Nanobody variants against an EthD domain-containing protein

The target was an EthD domain-containing protein from Nocardioidaceae.

Target sequence, possibly one domain of the protein: MKVGILGSCVSRDAFGLHEDALGKPAAYFARSALASVMSPTPFTGVDLSAISSPFQRSVVAMDLEKAFVPWLETADVDLLVVDCIEERFALVVAPDGGTATRSSEFVSAGADISHCELVRPNTPDALARWTAAWARFVAAVDAAGIRERVRINRVRWATEFDGPGAEFPAFYNPQRIRRSNEFLESVHARMEQDLEPEQFWRYDDAELLAASQHQWGPAPFHYTPAFYRRFVQHVTGGPAGGPRP

Starting nanobody (VHH), numbered sequentially rather than by an antibody scheme: QVQLVESGGGLVQPGGSLRLSCAASGFTFKQFDMNWVRQPPGKGLEWVSGIDLKGDDTTYADSVEGRFTIIRDNDKKMVYLQMTSLKTEDTAVYYCAKDNGGDGGGGGPIDNGLSEGQGTQVTVSS

Every complex described here was computed, and the binding outcomes drawn from those models are predictions, not measurements.

1. The first edit, F32R, sharply decreased predicted affinity. In the starting design, binder Phe32 lay against target Arg102 and Val107, whereas the arginine variant could not be placed reliably on the target. An aromatic ring can rest against both a guanidinium group and a hydrophobic side chain, so putting a positive charge there probably exchanged useful packing for repulsion. The starting design remained the running best.

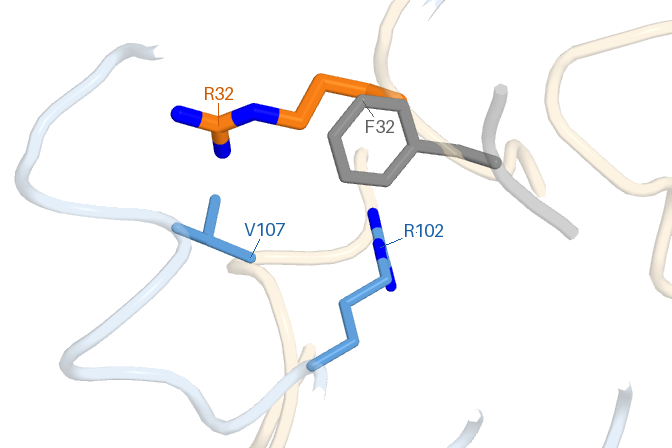
F32R beside target Arg102 and Val107, with the old side chain in gray, the new one in orange and the target's residues in blue. Here and below, any dashes link polar atoms that lie close in one sampled model; some don't hold up in repeat predictions, and the text doesn't count them.

2. With L53D, computed binding went down steeply. Binder Leu53 had made a hydrophobic contact with target Leu118, and with aspartate the model gave no dependable arrangement of the complex. A short, charged side chain is costly to strip of water and was probably a poor partner for leucine. Leu53 stayed.

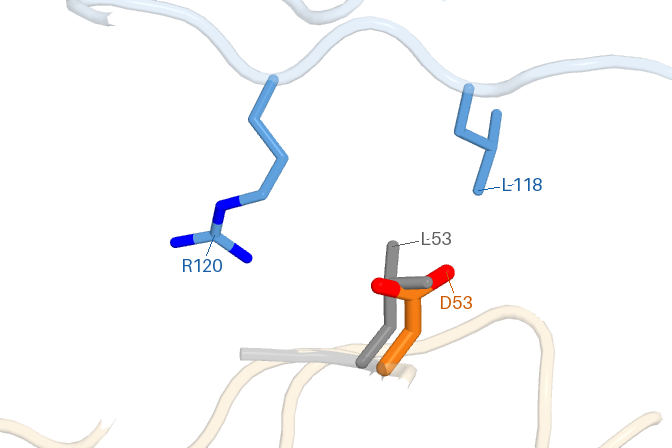
The L53D edit, shown with target Leu118 and Arg120.

3. D52S made the modelled interaction much stronger and became the running best. Binder residue 52 rested against target Arg120 both before and after, so the contacts alone did not explain the gain. Asp52 had formed no salt bridge with that arginine, which was already paired with binder Asp33 and Asp57. A small, neutral serine may have relieved a crowding of negative charge.

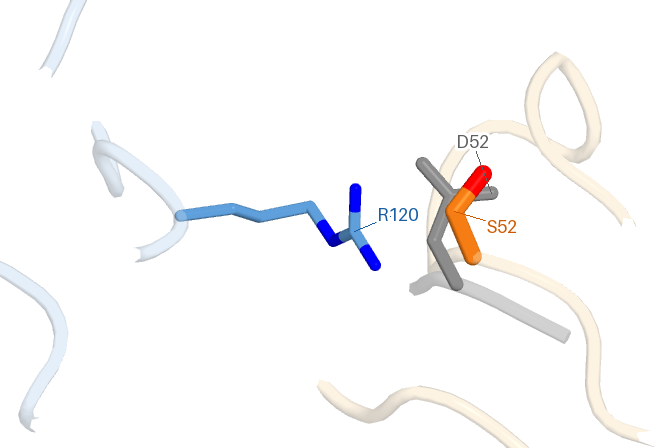
D52S next to target Arg120.

4. T59Y, made on the Ser52 design, ranked far lower and was dropped. Binder Thr59 had touched target Gln175. Tyrosine kept that contact, reached target Arg179 and hydrogen-bonded to target Arg120, but the salt bridge from binder Asp57 to Arg179 disappeared. The large ring may have disturbed a charge pair worth more than the contacts it added.

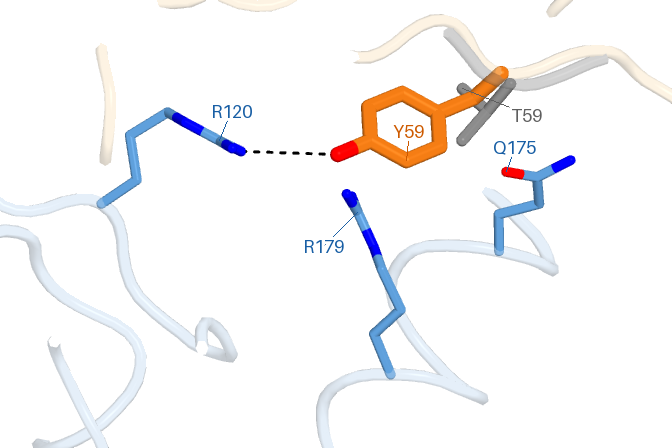
T59Y among target Arg120, Gln175 and Arg179.

5. The edit D33E was predicted to be severely damaging. Binder Asp33 had formed a salt bridge with target Arg120, and although glutamate carries the same charge, the variant had no trustworthy binding geometry. One extra methylene may have been enough to put the carboxylate out of position, suggesting that reach mattered as well as charge. Asp33 was retained.

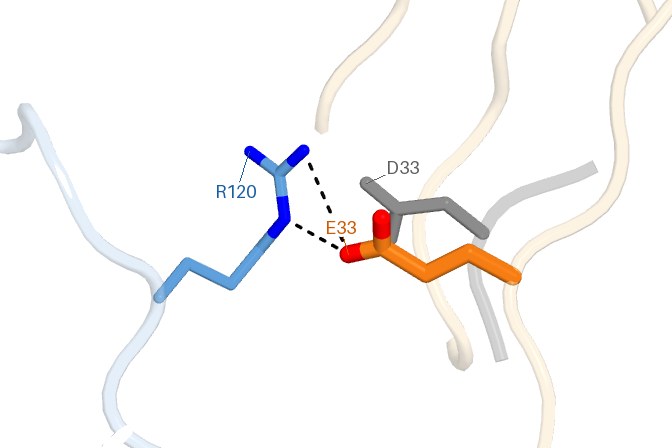
A close view of D33E and target Arg120.

6. Predicted affinity fell a long way with G101V, which was not kept. Binder Gly101 had only grazed target Phe171, while valine instead brushed target Ala90, Arg102, Arg120 and Pro121. Elsewhere, binder Leu53 gained packing with target Leu118, and binder Ile110 with target Trp216. These contacts did not account for the loss; perhaps the long CDR3 loop needed a backbone shape that a branched residue adopts poorly.

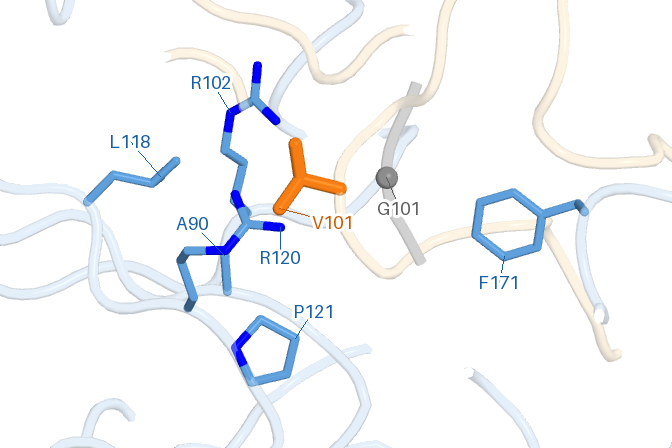
G101V with target Ala90, Arg102, Leu118, Arg120, Pro121 and Phe171.

7. F32P left the modelled interaction far weaker. In the running best, binder Phe32 leaned on target Arg102, but with proline no convincing complex emerged. Proline lacks a flat aromatic face and also restricts the backbone. Since arginine had fared badly here too, the simplest inference was that the phenyl ring itself was valuable, and it stayed.

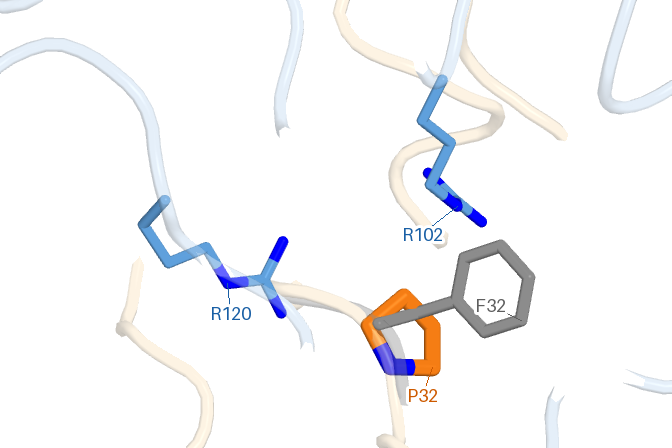
The F32P edit near target Arg102 and Arg120.

8. Computed binding went down with D57W, leaving the running best unchanged. Binder Asp57 had formed salt bridges with target Arg120 and Arg179, whereas tryptophan merely lay against Arg120. Binder Ser52 lost its contact with that arginine, and binder Gln31 traded contacts with target Ile113 and Leu118 for a hydrogen bond to target Asp112. Aromatic packing apparently could not replace an acid between these positive charges.

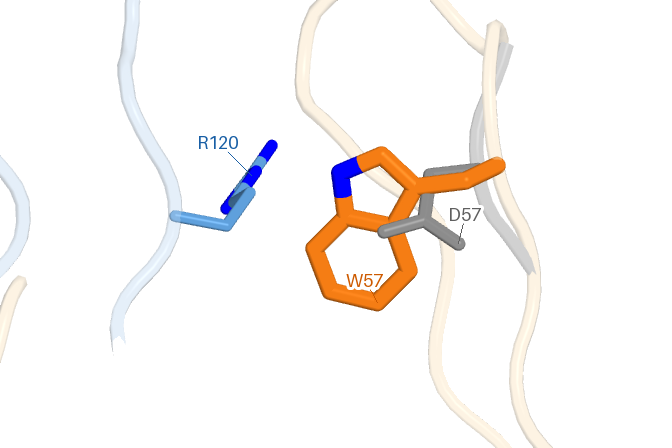
D57W at target Arg120, with the old binder laid onto the new pose.

9. G104P ranked lower than the running best and was set aside. Binder Gly104 had no persistent contact with the target, while the proline variant made hydrogen bonds from its backbone at this position to target Arg31 and Arg88. Those new bonds did not explain the decline. Locking a flexible part of the loop may have cost more than they returned.

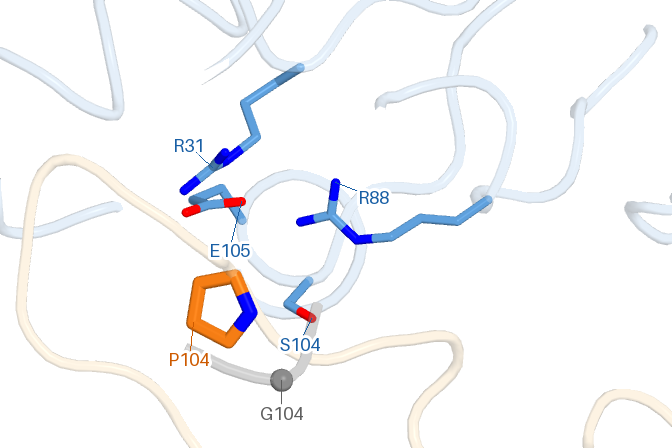
G104P with target Arg31, Arg88, Ser104 and Glu105, the old binder superimposed on the new pose.

10. G113W brought a large decrease in predicted affinity. Binder Gly113 had made only glancing contact with target Phe171, and tryptophan settled against both target Ala170 and Phe171. That looked like a reasonable hydrophobic match, so the cause was unclear. Added bulk or lost glycine flexibility could have strained the end of CDR3. Glycine was kept.

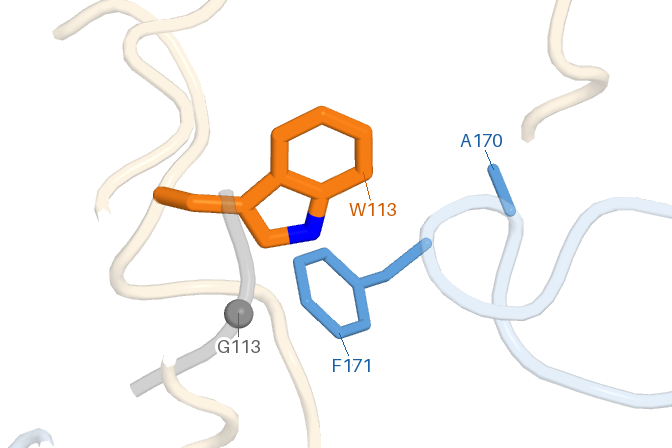
G113W beside target Ala170 and Phe171, with the old binder overlaid on the new pose.

11. The modelled interaction became much weaker with S52F. Binder Ser52 had contacted target Arg120; phenylalanine did so too and extended to target Arg179, but binder Asp57 lost its salt bridge to Arg120. As in step 4, a bulky ring near these arginines seemed to interfere with their charge pairing. The running best kept Ser52.

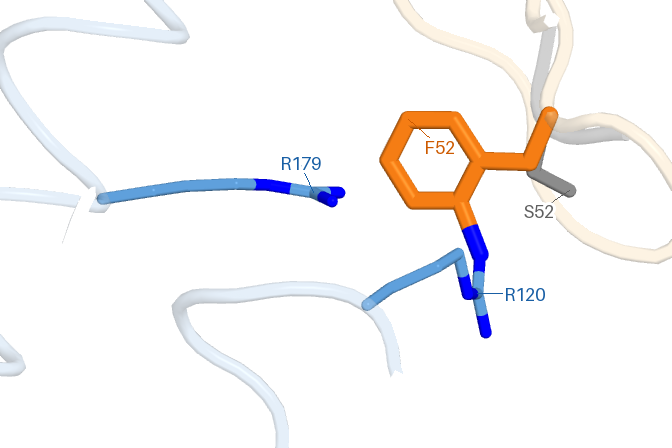
S52F shown with target Arg120 and Arg179.

12. G102D increased predicted affinity and was carried forward alongside D52S. Binder Gly102 had scarcely reached target Phe89 and Phe171. Aspartate formed a salt bridge with target Arg31, sat against target Phe89 and Ser104, and hydrogen-bonded to both the side chain and backbone of that serine. These polar contacts apparently outweighed the nearby negative charge of target Glu105 and the loss of a salt bridge between binder Asp103 and target Arg88.

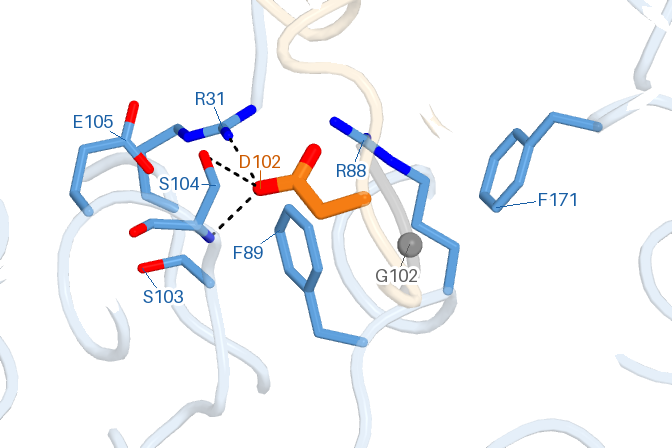
G102D among target Arg31, Arg88, Phe89, Ser103, Ser104, Glu105 and Phe171.

13. Against this new running best, D102P was predicted to be highly damaging. Proline contacted target Arg88, Phe89 and Phe171 and made a backbone-to-backbone hydrogen bond with target Ser104, but gave up the salt bridge to target Arg31 and the bond to the serine's side chain. Binder Asp103 and Ile110 gained backbone hydrogen bonds, while Asp103 lost its packing with target Tyr172. Removing the carboxylate and stiffening the loop probably both hurt, and Asp102 stayed.

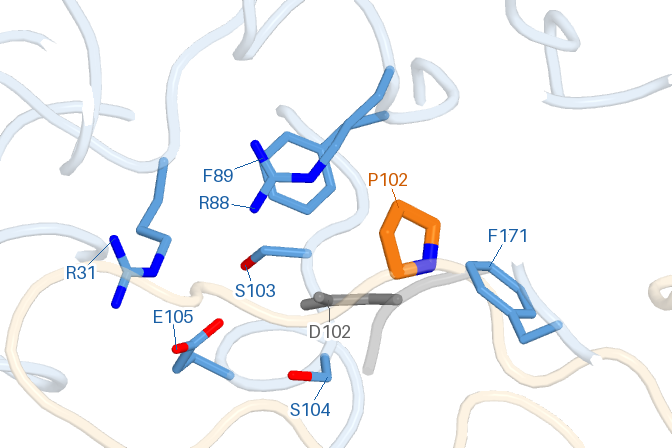
D102P surrounded by target Arg31, Arg88, Phe89, Ser103, Ser104, Glu105 and Phe171.

14. D102Q lowered computed binding and was also discarded. Glutamine lay against target Phe89, Ser103 and Ser104 without reproducing aspartate's hydrogen bonds or salt bridge. Binder Asp103 picked up a salt bridge to target Arg88 and a backbone hydrogen bond to Ser104, while binder Gln31 lost its backbone bond to target Arg102. Polarity alone seemed insufficient at a site better suited to a short carboxylate.

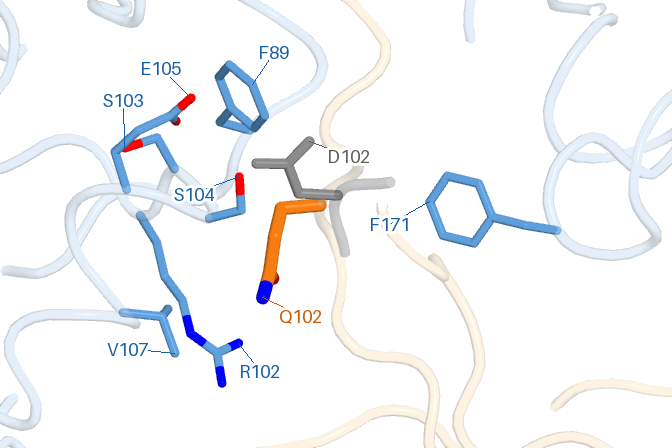
D102Q with target Phe89, Arg102, Ser103, Ser104, Glu105, Val107 and Phe171.

15. The G105P variant ranked far below the running best. Binder Gly105 had only skimmed target Arg88, yet with proline the model could not settle on a credible complex. With so little direct contact to lose, a restriction of the glycine-rich loop's shape was the likelier cause. Gly105 remained.

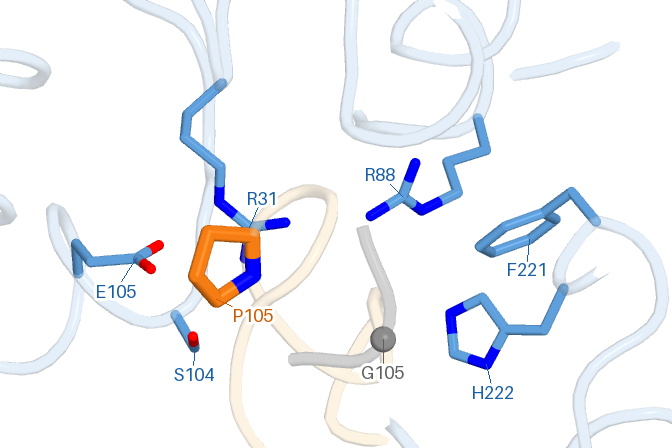
G105P near target Arg31, Arg88, Ser104, Glu105, Phe221 and His222, with the variant laid onto the earlier design's pose.

16. Predicted affinity dropped sharply with S52K, so serine was again retained. Binder Ser52 had sat against target Arg120, and the lysine variant's placement was too uncertain to read contacts from. A long, positive side chain would plausibly both crowd and repel that arginine. Serine had now outranked acidic, aromatic and basic residues here, consistent with a preference for something small and uncharged.

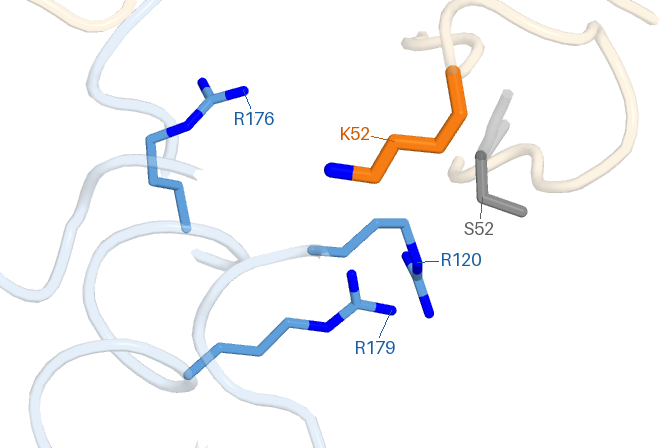
S52K alongside target Arg120, Arg176 and Arg179.

17. D111G was predicted to be advantageous and joined the running best. Binder Asp111 had no lasting target contact, and glycine only brushed target Pro169, too little to explain the gain. Removing a charge or freeing the backbone may have helped the neighbouring loop residues fit. In the resulting model, binder Pro109 made backbone-to-backbone hydrogen bonding with target Ala170, and binder Ile110 did so with target Ala170 and Phe171.

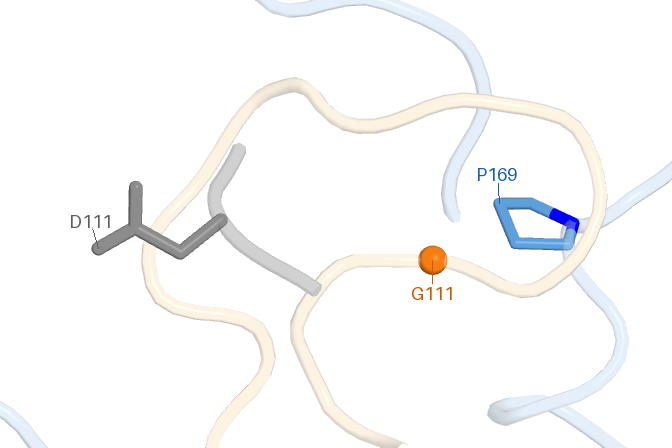
D111G next to target Pro169, with the old binder superimposed on the new pose.

The best design overall carried D52S/G102D/D111G. It ranked far higher than the start, and its interface was modelled with confidence.

Final sequence: QVQLVESGGGLVQPGGSLRLSCAASGFTFKQFDMNWVRQPPGKGLEWVSGISLKGDDTTYADSVEGRFTIIRDNDKKMVYLQMTSLKTEDTAVYYCAKDNGDDGGGGGPIGNGLSEGQGTQVTVSS

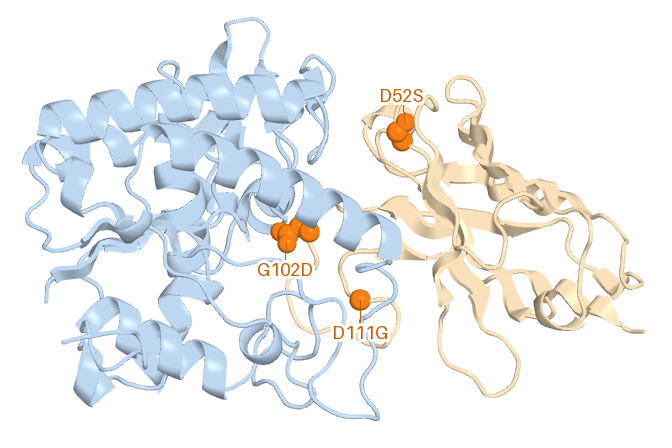
The whole final complex, with the target in pale blue, the binder in pale orange and the side chains changed by D52S/G102D/D111G as orange spheres.

For this target, the predictions favor short, well-placed acids facing its arginines. In the final model, binder Asp33 paired with target Arg120, binder Asp57 with target Arg120 and Arg179, and binder Asp99, which was never varied, with target Arg176. Beside this cluster, binder position 52 did best as a small, neutral serine. Position 102 favored aspartate, probably for its hydrogen bonds to target Ser104, which persisted in the final model when its salt bridge to target Arg31 did not.

The predictions also favor an aromatic residue at binder position 32, against target Arg102, and leucine over an acid at position 53. In CDR3 they favor glycine at positions 101, 104, 105, 111 and 113, perhaps because it lets the loop conform to the target, including the stretch around Ala170 and Phe171. The changes to avoid in the binder are positive charge at 32 or 52, a longer acid at 33, large rings at 52, 57, 59 or 113, valine at 101, glutamine at 102, and proline at 32, 102, 104 or 105. Added contacts were a poor guide to predicted affinity on their own, particularly when a bulky residue gained them at the expense of a salt bridge.